The starting design is a 73-residue minibinder that rests two helices against the carrier domain of the hybrid PKS-NRPS synthetase lepA from Aspergillus flavus.

Target sequence: EALSLAEGELRLVWQDVLQQTAQTGRIDSRTDFFMAGGNSLLLVKLQGAIKNAYGLSIALKDLYRCSTLGRMATLIDAEK

Starting design: NNVEIITSRIIPLLVKLDKPLEKLEDPEISEEERRKIYREIRKIMKKIEKLEKKMRRKYRELERALKKLAENQ

Predicted starting complex, target first:
Amino acid sequence: EALSLAEGELRLVWQDVLQQTAQTGRIDSRTDFFMAGGNSLLLVKLQGAIKNAYGLSIALKDLYRCSTLGRMATLIDAEK
Amino acid sequence: NNVEIITSRIIPLLVKLDKPLEKLEDPEISEEERRKIYREIRKIMKKIEKLEKKMRRKYRELERALKKLAENQ
């Protein structure tokens, strides 16, 4: 399934935070950040990366609750 | 279930991180205050890490059970 533009942009941010070089082609809309190798430390780093890339300060609890690529991209779009 | 219980414990800890992380963005805090904030964050992160380890164990248990169910079909 092709990613939306928003999902494609967020995937690049996720890849940078997760540093998954060998398996990066497995991130799709239903991929969960924590199942792809993320953890709470990386979630804090992701919050900072989203702030840098989008200019948005999104609470950690909201990122945690919207932890798939698709749900997180939707959350970011709603904050714009 | 046990995953839902662990998640309910992690969320309040993530909320507790918001303020210390915001304070670190203030360029006017002293080095003493900065060290104090890092200690607070580290304490909260250690609690989250323990819960995350429990959750990973539960996911592995679930994965194993689902694989066994699939083999029995």

All structures here are predicted, and each binding outcome is computed from them rather than measured.

The binder's first helix supplies most of the interface. Its T7, I10, I11 and L14 gather around target Y64, with I11 also reaching target R65. Binder L14 and L17 cover target L60, V15 meets target K61, L21 sits on target V44, and E25 forms a salt bridge with target K51. From the second helix, M45 lies against target S40 and L41, E52 touches target N39 and hydrogen bonds to target S40, and Y59 leans on target M35.

Step 1 is D18->E, lengthening a first-helix aspartate that only grazes target A59 and L60. On the matter of this mutation, predicted binding is essentially unaffected. The glutamate lies against target L60 and hydrogen bonds to its backbone and to target Q47. The cost of ordering and desolvating a longer charged side chain may offset these gains. The starting design stays the running best.

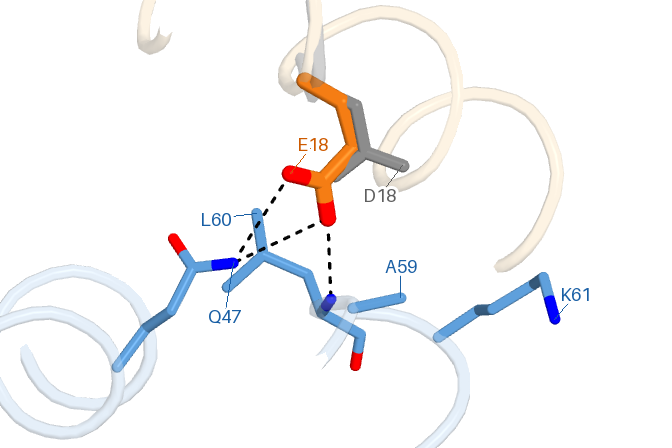
D18->E beside target Q47, A59, L60 and K61, with the old side chain in gray, the new one in orange and target residues in blue. Only one of the repeated predictions is pictured each time, with dashes for its possible hydrogen bonds; the text counts only contacts that most of the models share.

Step 2 is T7->Y + V15->D + L21->W + E52->T. The first three original residues touch target Y64, K61 and V44 respectively, while E52 bonds to target S40. In the presence of these mutations, modelled binding appears greatly diminished. The binder cannot be placed reliably. Added bulk and lost hydrogen bonds are both plausible causes, but this step cannot separate them.

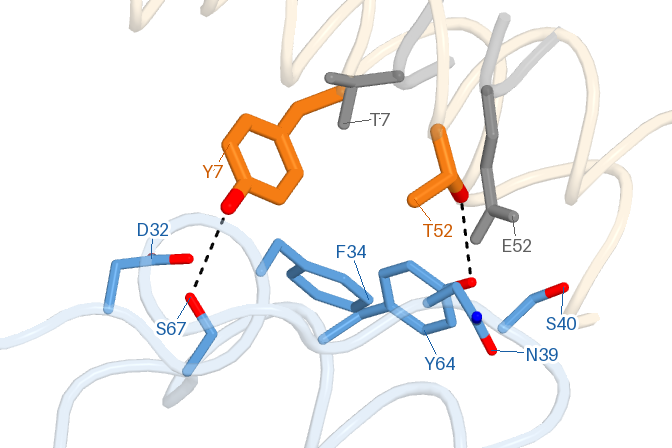
E52->T and T7->Y, with target residues including F34, N39, S40 and Y64.

Step 3 is E52->H, replacing the glutamate that touches target N39 and bonds to both the backbone and side chain of target S40. Once it is made, the predicted interaction is undermined. The histidine lies against target Y64 instead, while binder E49 picks up a hydrogen bond to target S40, and binder I11 and L14 reach target K61. These contacts apparently do not replace a carboxylate that can accept hydrogen bonds from an amide and a hydroxyl together.

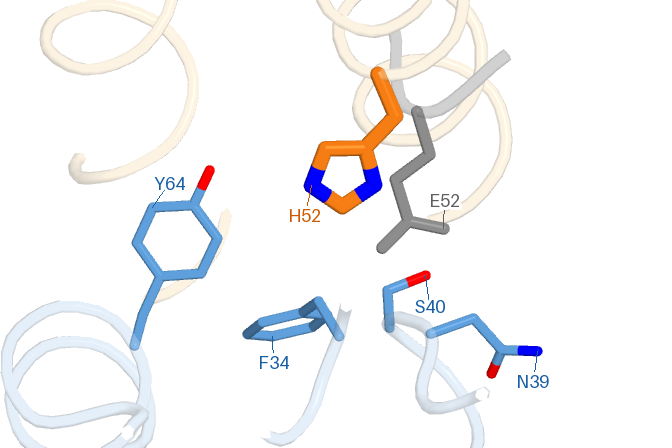
E52->H with target F34, N39, S40 and Y64.

Step 4 is D18->S + L21->Y + E25->I + E52->M. This changes the light touch on target A59 and L60, the cover over target V44, the salt bridge to target K51 and the bonds to target S40. The combination is predicted to be strongly unfavorable for binding. No dependable arrangement emerges, perhaps because polar anchors on both helices go at once.

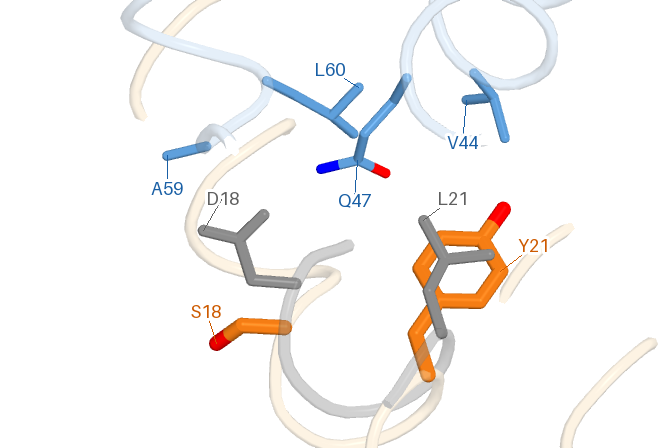
L21->Y and D18->S laid onto the earlier design's pose, with target V44, Q47, A59 and L60.

Step 5 is E52->K, reversing the charge that faces target N39 and S40. Looking at this mutation, the computed binding verdict is strongly unfavorable. Unlike histidine, lysine leaves the binder's position uncertain. Its ammonium group cannot accept hydrogen bonds, which supports the inference that this site prefers a well-placed acceptor.

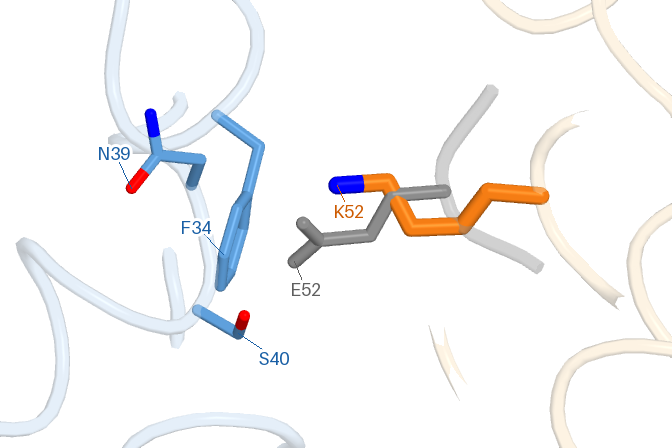
E52->K laid onto the earlier design's pose, with target F34, N39 and S40.

Step 6 is L21->S, at the first-helix leucine resting on target V44. With this mutation, predicted binding suffers badly, and no trustworthy complex forms. A small polar serine probably leaves the valine uncovered, suggesting that this modest hydrophobic contact matters a great deal.

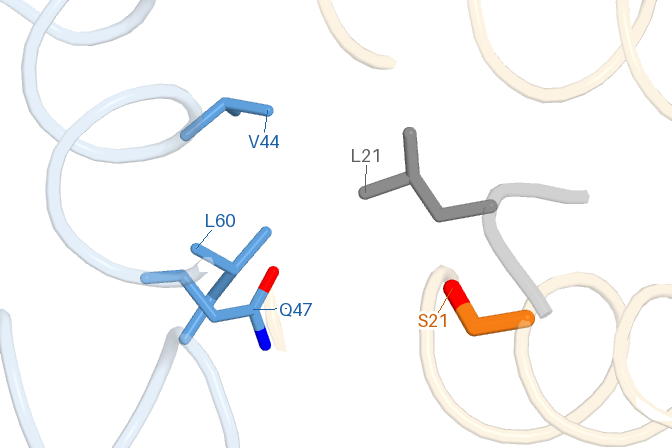
L21->S with target V44, Q47 and L60.

Step 7 is L14->E + L21->E + E25->Q + Y59->N. Binder L14 spans target L60 and Y64, and the others meet target V44, K51 and M35 in turn. In the presence of this set, modelled binding appears sharply diminished. The pose is too uncertain to read. Putting carboxylates on hydrophobic surface is a likely cause, though no single mutation is isolated here.

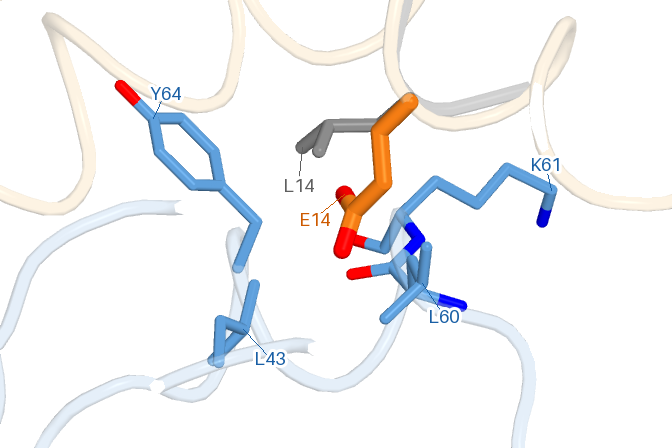
L14->E from the combined variant, laid onto the earlier design's pose, with target L43, L60, K61 and Y64.

Step 8 is D18->H, putting a ring where the aspartate brushes target A59 and L60. Once it is made, the computed interaction is weakened. The histidine finds no lasting partner and the binder shifts. Its L14 leaves target L60 and meets target S40, I11 trades target R65 for L60 and K61, and I10 loses target Y64. Since glutamate is tolerated here, the ring's shape or the missing negative charge may be responsible.

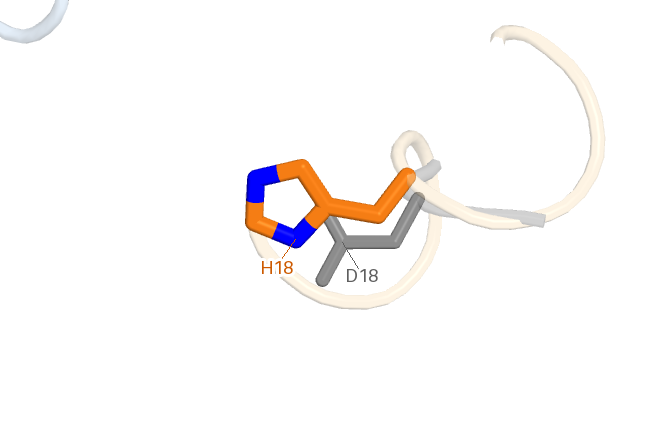
D18->H, with the old binder laid onto the new pose.

Step 9 is L14->E alone, at the leucine bridging target L60 and Y64. It is predicted to be highly unfavorable for binding. The binder has no well-defined placement, probably because burying a charge between a leucine and an aromatic ring is costly. This mutation could suffice to explain step 7, although its companions there may also do harm.

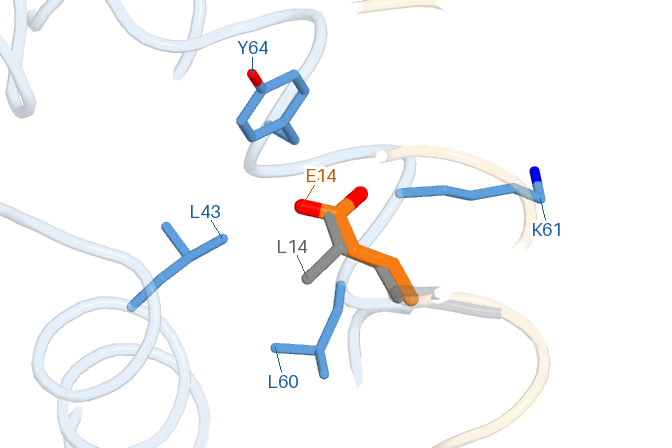
L14->E laid onto the earlier design's pose, with target L43, L60, K61 and Y64.

Step 10 is I48->M, at a second-helix residue that just reaches target S40. The predicted binding verdict on it is unfavorable. Methionine makes fuller contact with that serine, so the contacts do not explain the decline.

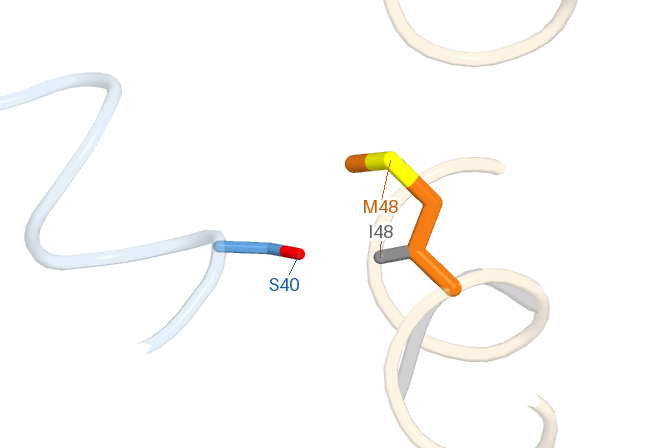
I48->M beside target S40.

Step 11 is I11->A, trimming the isoleucine that lies against target Y64 and R65. On the matter of this mutation, computed binding suffers severely. No reliable docking remains. Alanine suits a helix well, so the likelier problem is lost nonpolar contact with the tyrosine ring and the arginine's aliphatic stem.

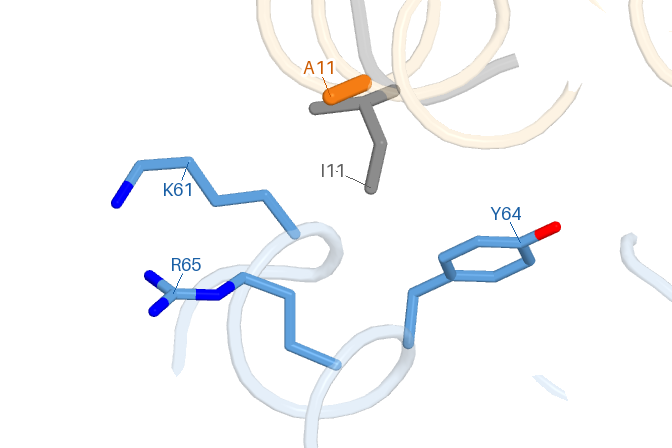
I11->A with target K61, Y64 and R65.

Step 12 is L14->W + D18->H + L21->S + I48->N. The two leucines cover target L60, Y64 and V44, while binder D18 and I48 make only glancing contacts. With these mutations present, predicted binding appears much diminished, and the complex is poorly defined. D18->H and L21->S each do harm alone, so the result says little about tryptophan or asparagine. The starting design is still the running best.

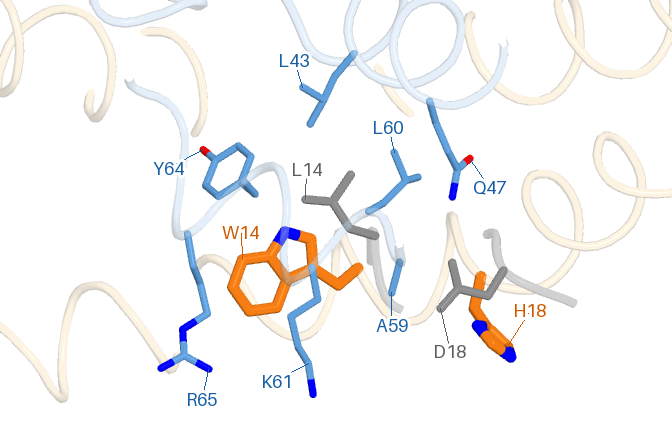
L14->W and D18->H, with target residues including Q47, A59, L60, K61 and Y64.

Step 13 is K50->P, at a second-helix lysine with no persistent target contact. Once it is made, the predicted interaction is strengthened. The proline does not engage the target either, but binder I11 gains contact with target K61, and binder R56 hydrogen bonds to the backbone of target F34. Proline usually bends or destabilizes a helix, so a small change in helix geometry may account for the effect. This variant becomes the running best, and P50 is carried forward.

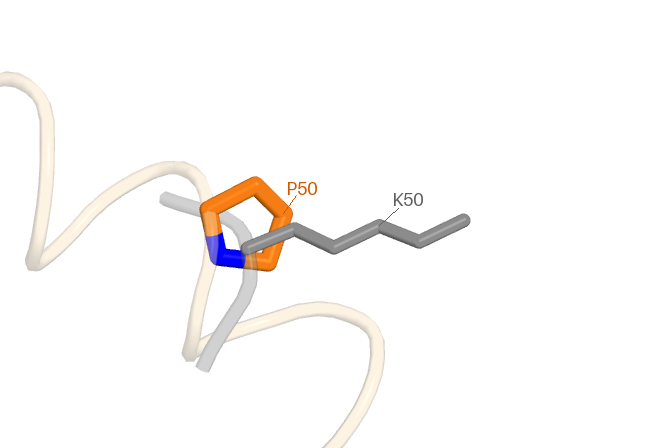
K50->P on the binder.

Step 14 is L17->F + D18->Q + I48->A + Y59->F. In the running best, L17 rests on target L60 and D18 skims it, I48 grazes target S40, and Y59 meets target M35. The set is predicted to be very unfavorable for binding. The binder shifts, with F17 against target S40, L41 and V44 and Q18 bonded to target Q47, while A48 and F59 only brush target S40 and Y64 respectively. Binder I11 leaves target Y64 and R65 for L60, and V15 loses target K61. The new contacts seem a poor exchange for the first helix's original seating, and which mutation drives the move is unresolved.

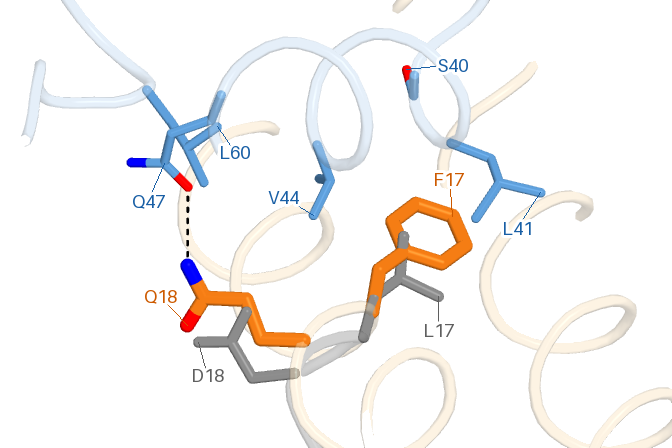
L17->F and D18->Q, with the old binder laid onto the new pose, beside target S40, L41, V44, Q47 and L60.

Step 15 is N1->S + T7->K + V15->I + M55->I. The binder's terminal N1 has no stable partner, T7 and M55 touch target Y64 only lightly in the running best, and V15 meets target K61. Looking at this set, the computed binding verdict is favorable. Binder K7 lies against target Y64 and I15 keeps the contact with target K61, while S1 stays free and I55 remains marginal. Binder I11 loses target K61, and R56 loses its backbone bonds to target F34 and G38, so those contacts appear dispensable. Longer side chains at positions 7 and 15 may improve the packing, but no mutation can be credited alone. All four join the running best.

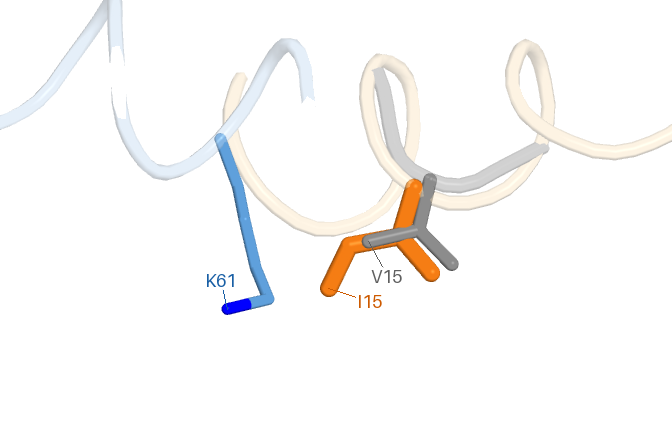
V15->I beside target K61.

Step 16 is K7->W + I11->W + M45->L + Y59->Q. Binder K7 and I11 share target Y64, I11 also meets target R65, M45 covers target S40 and L41, and Y59 rests on target M35. With these mutations, modelled binding suffers heavily. No convincing placement is found. Two tryptophans may crowd target Y64, though the second-helix changes could also contribute. None is kept.

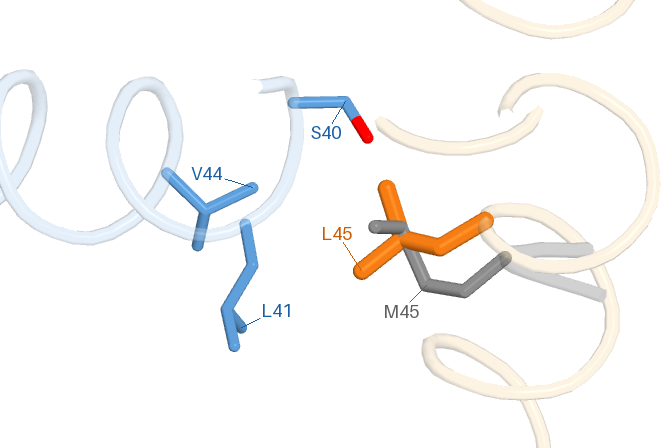
M45->L with target S40, L41 and V44.

The best design overall comes from step 15 and carries N1->S + T7->K + V15->I + K50->P + M55->I. It is predicted to bind better than the start, with a confidently modelled interface.

Final design: SNVEIIKSRIIPLLIKLDKPLEKLEDPEISEEERRKIYREIRKIMKKIEPLEKKIRRKYRELERALKKLAENQ

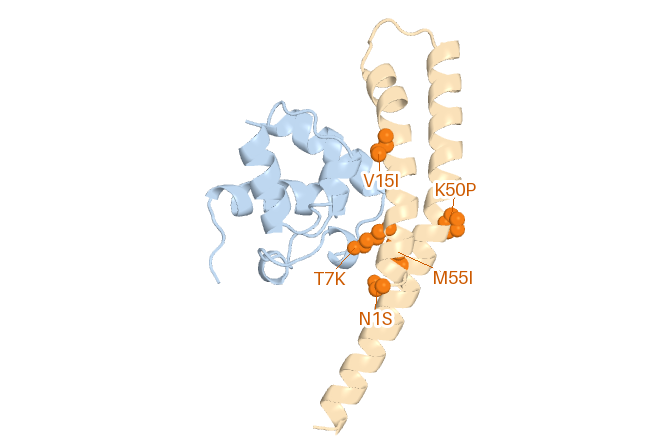
The whole final complex, with the target in pale blue, the binder in pale orange and side chains that differ from the start as orange spheres.

Against this target, the predictions favor an aliphatic stripe along the binder's first helix: I11 on target Y64 and R65, L14 across target L60 and Y64, and L21 on target V44. They also favor glutamate at binder position 52, accepting hydrogen bonds from target S40. Single mutations support each of these four. Binder I10, L17, M45 and Y59 add packing and E25 pairs with target K51, though none is tested alone. Binder K7 and I15 are favored as part of a group, and P50 seems to help indirectly.

The predictions disfavor shrinking binder I11 to alanine, putting a negative charge at L14, making L21 small and polar, or replacing E52 with histidine or lysine. Binder position 18 takes either acidic residue better than histidine, and position 48 prefers isoleucine to methionine. Extra contacts alone do not ensure better predicted binding, particularly when the first helix slides from its seat on target L60 and Y64.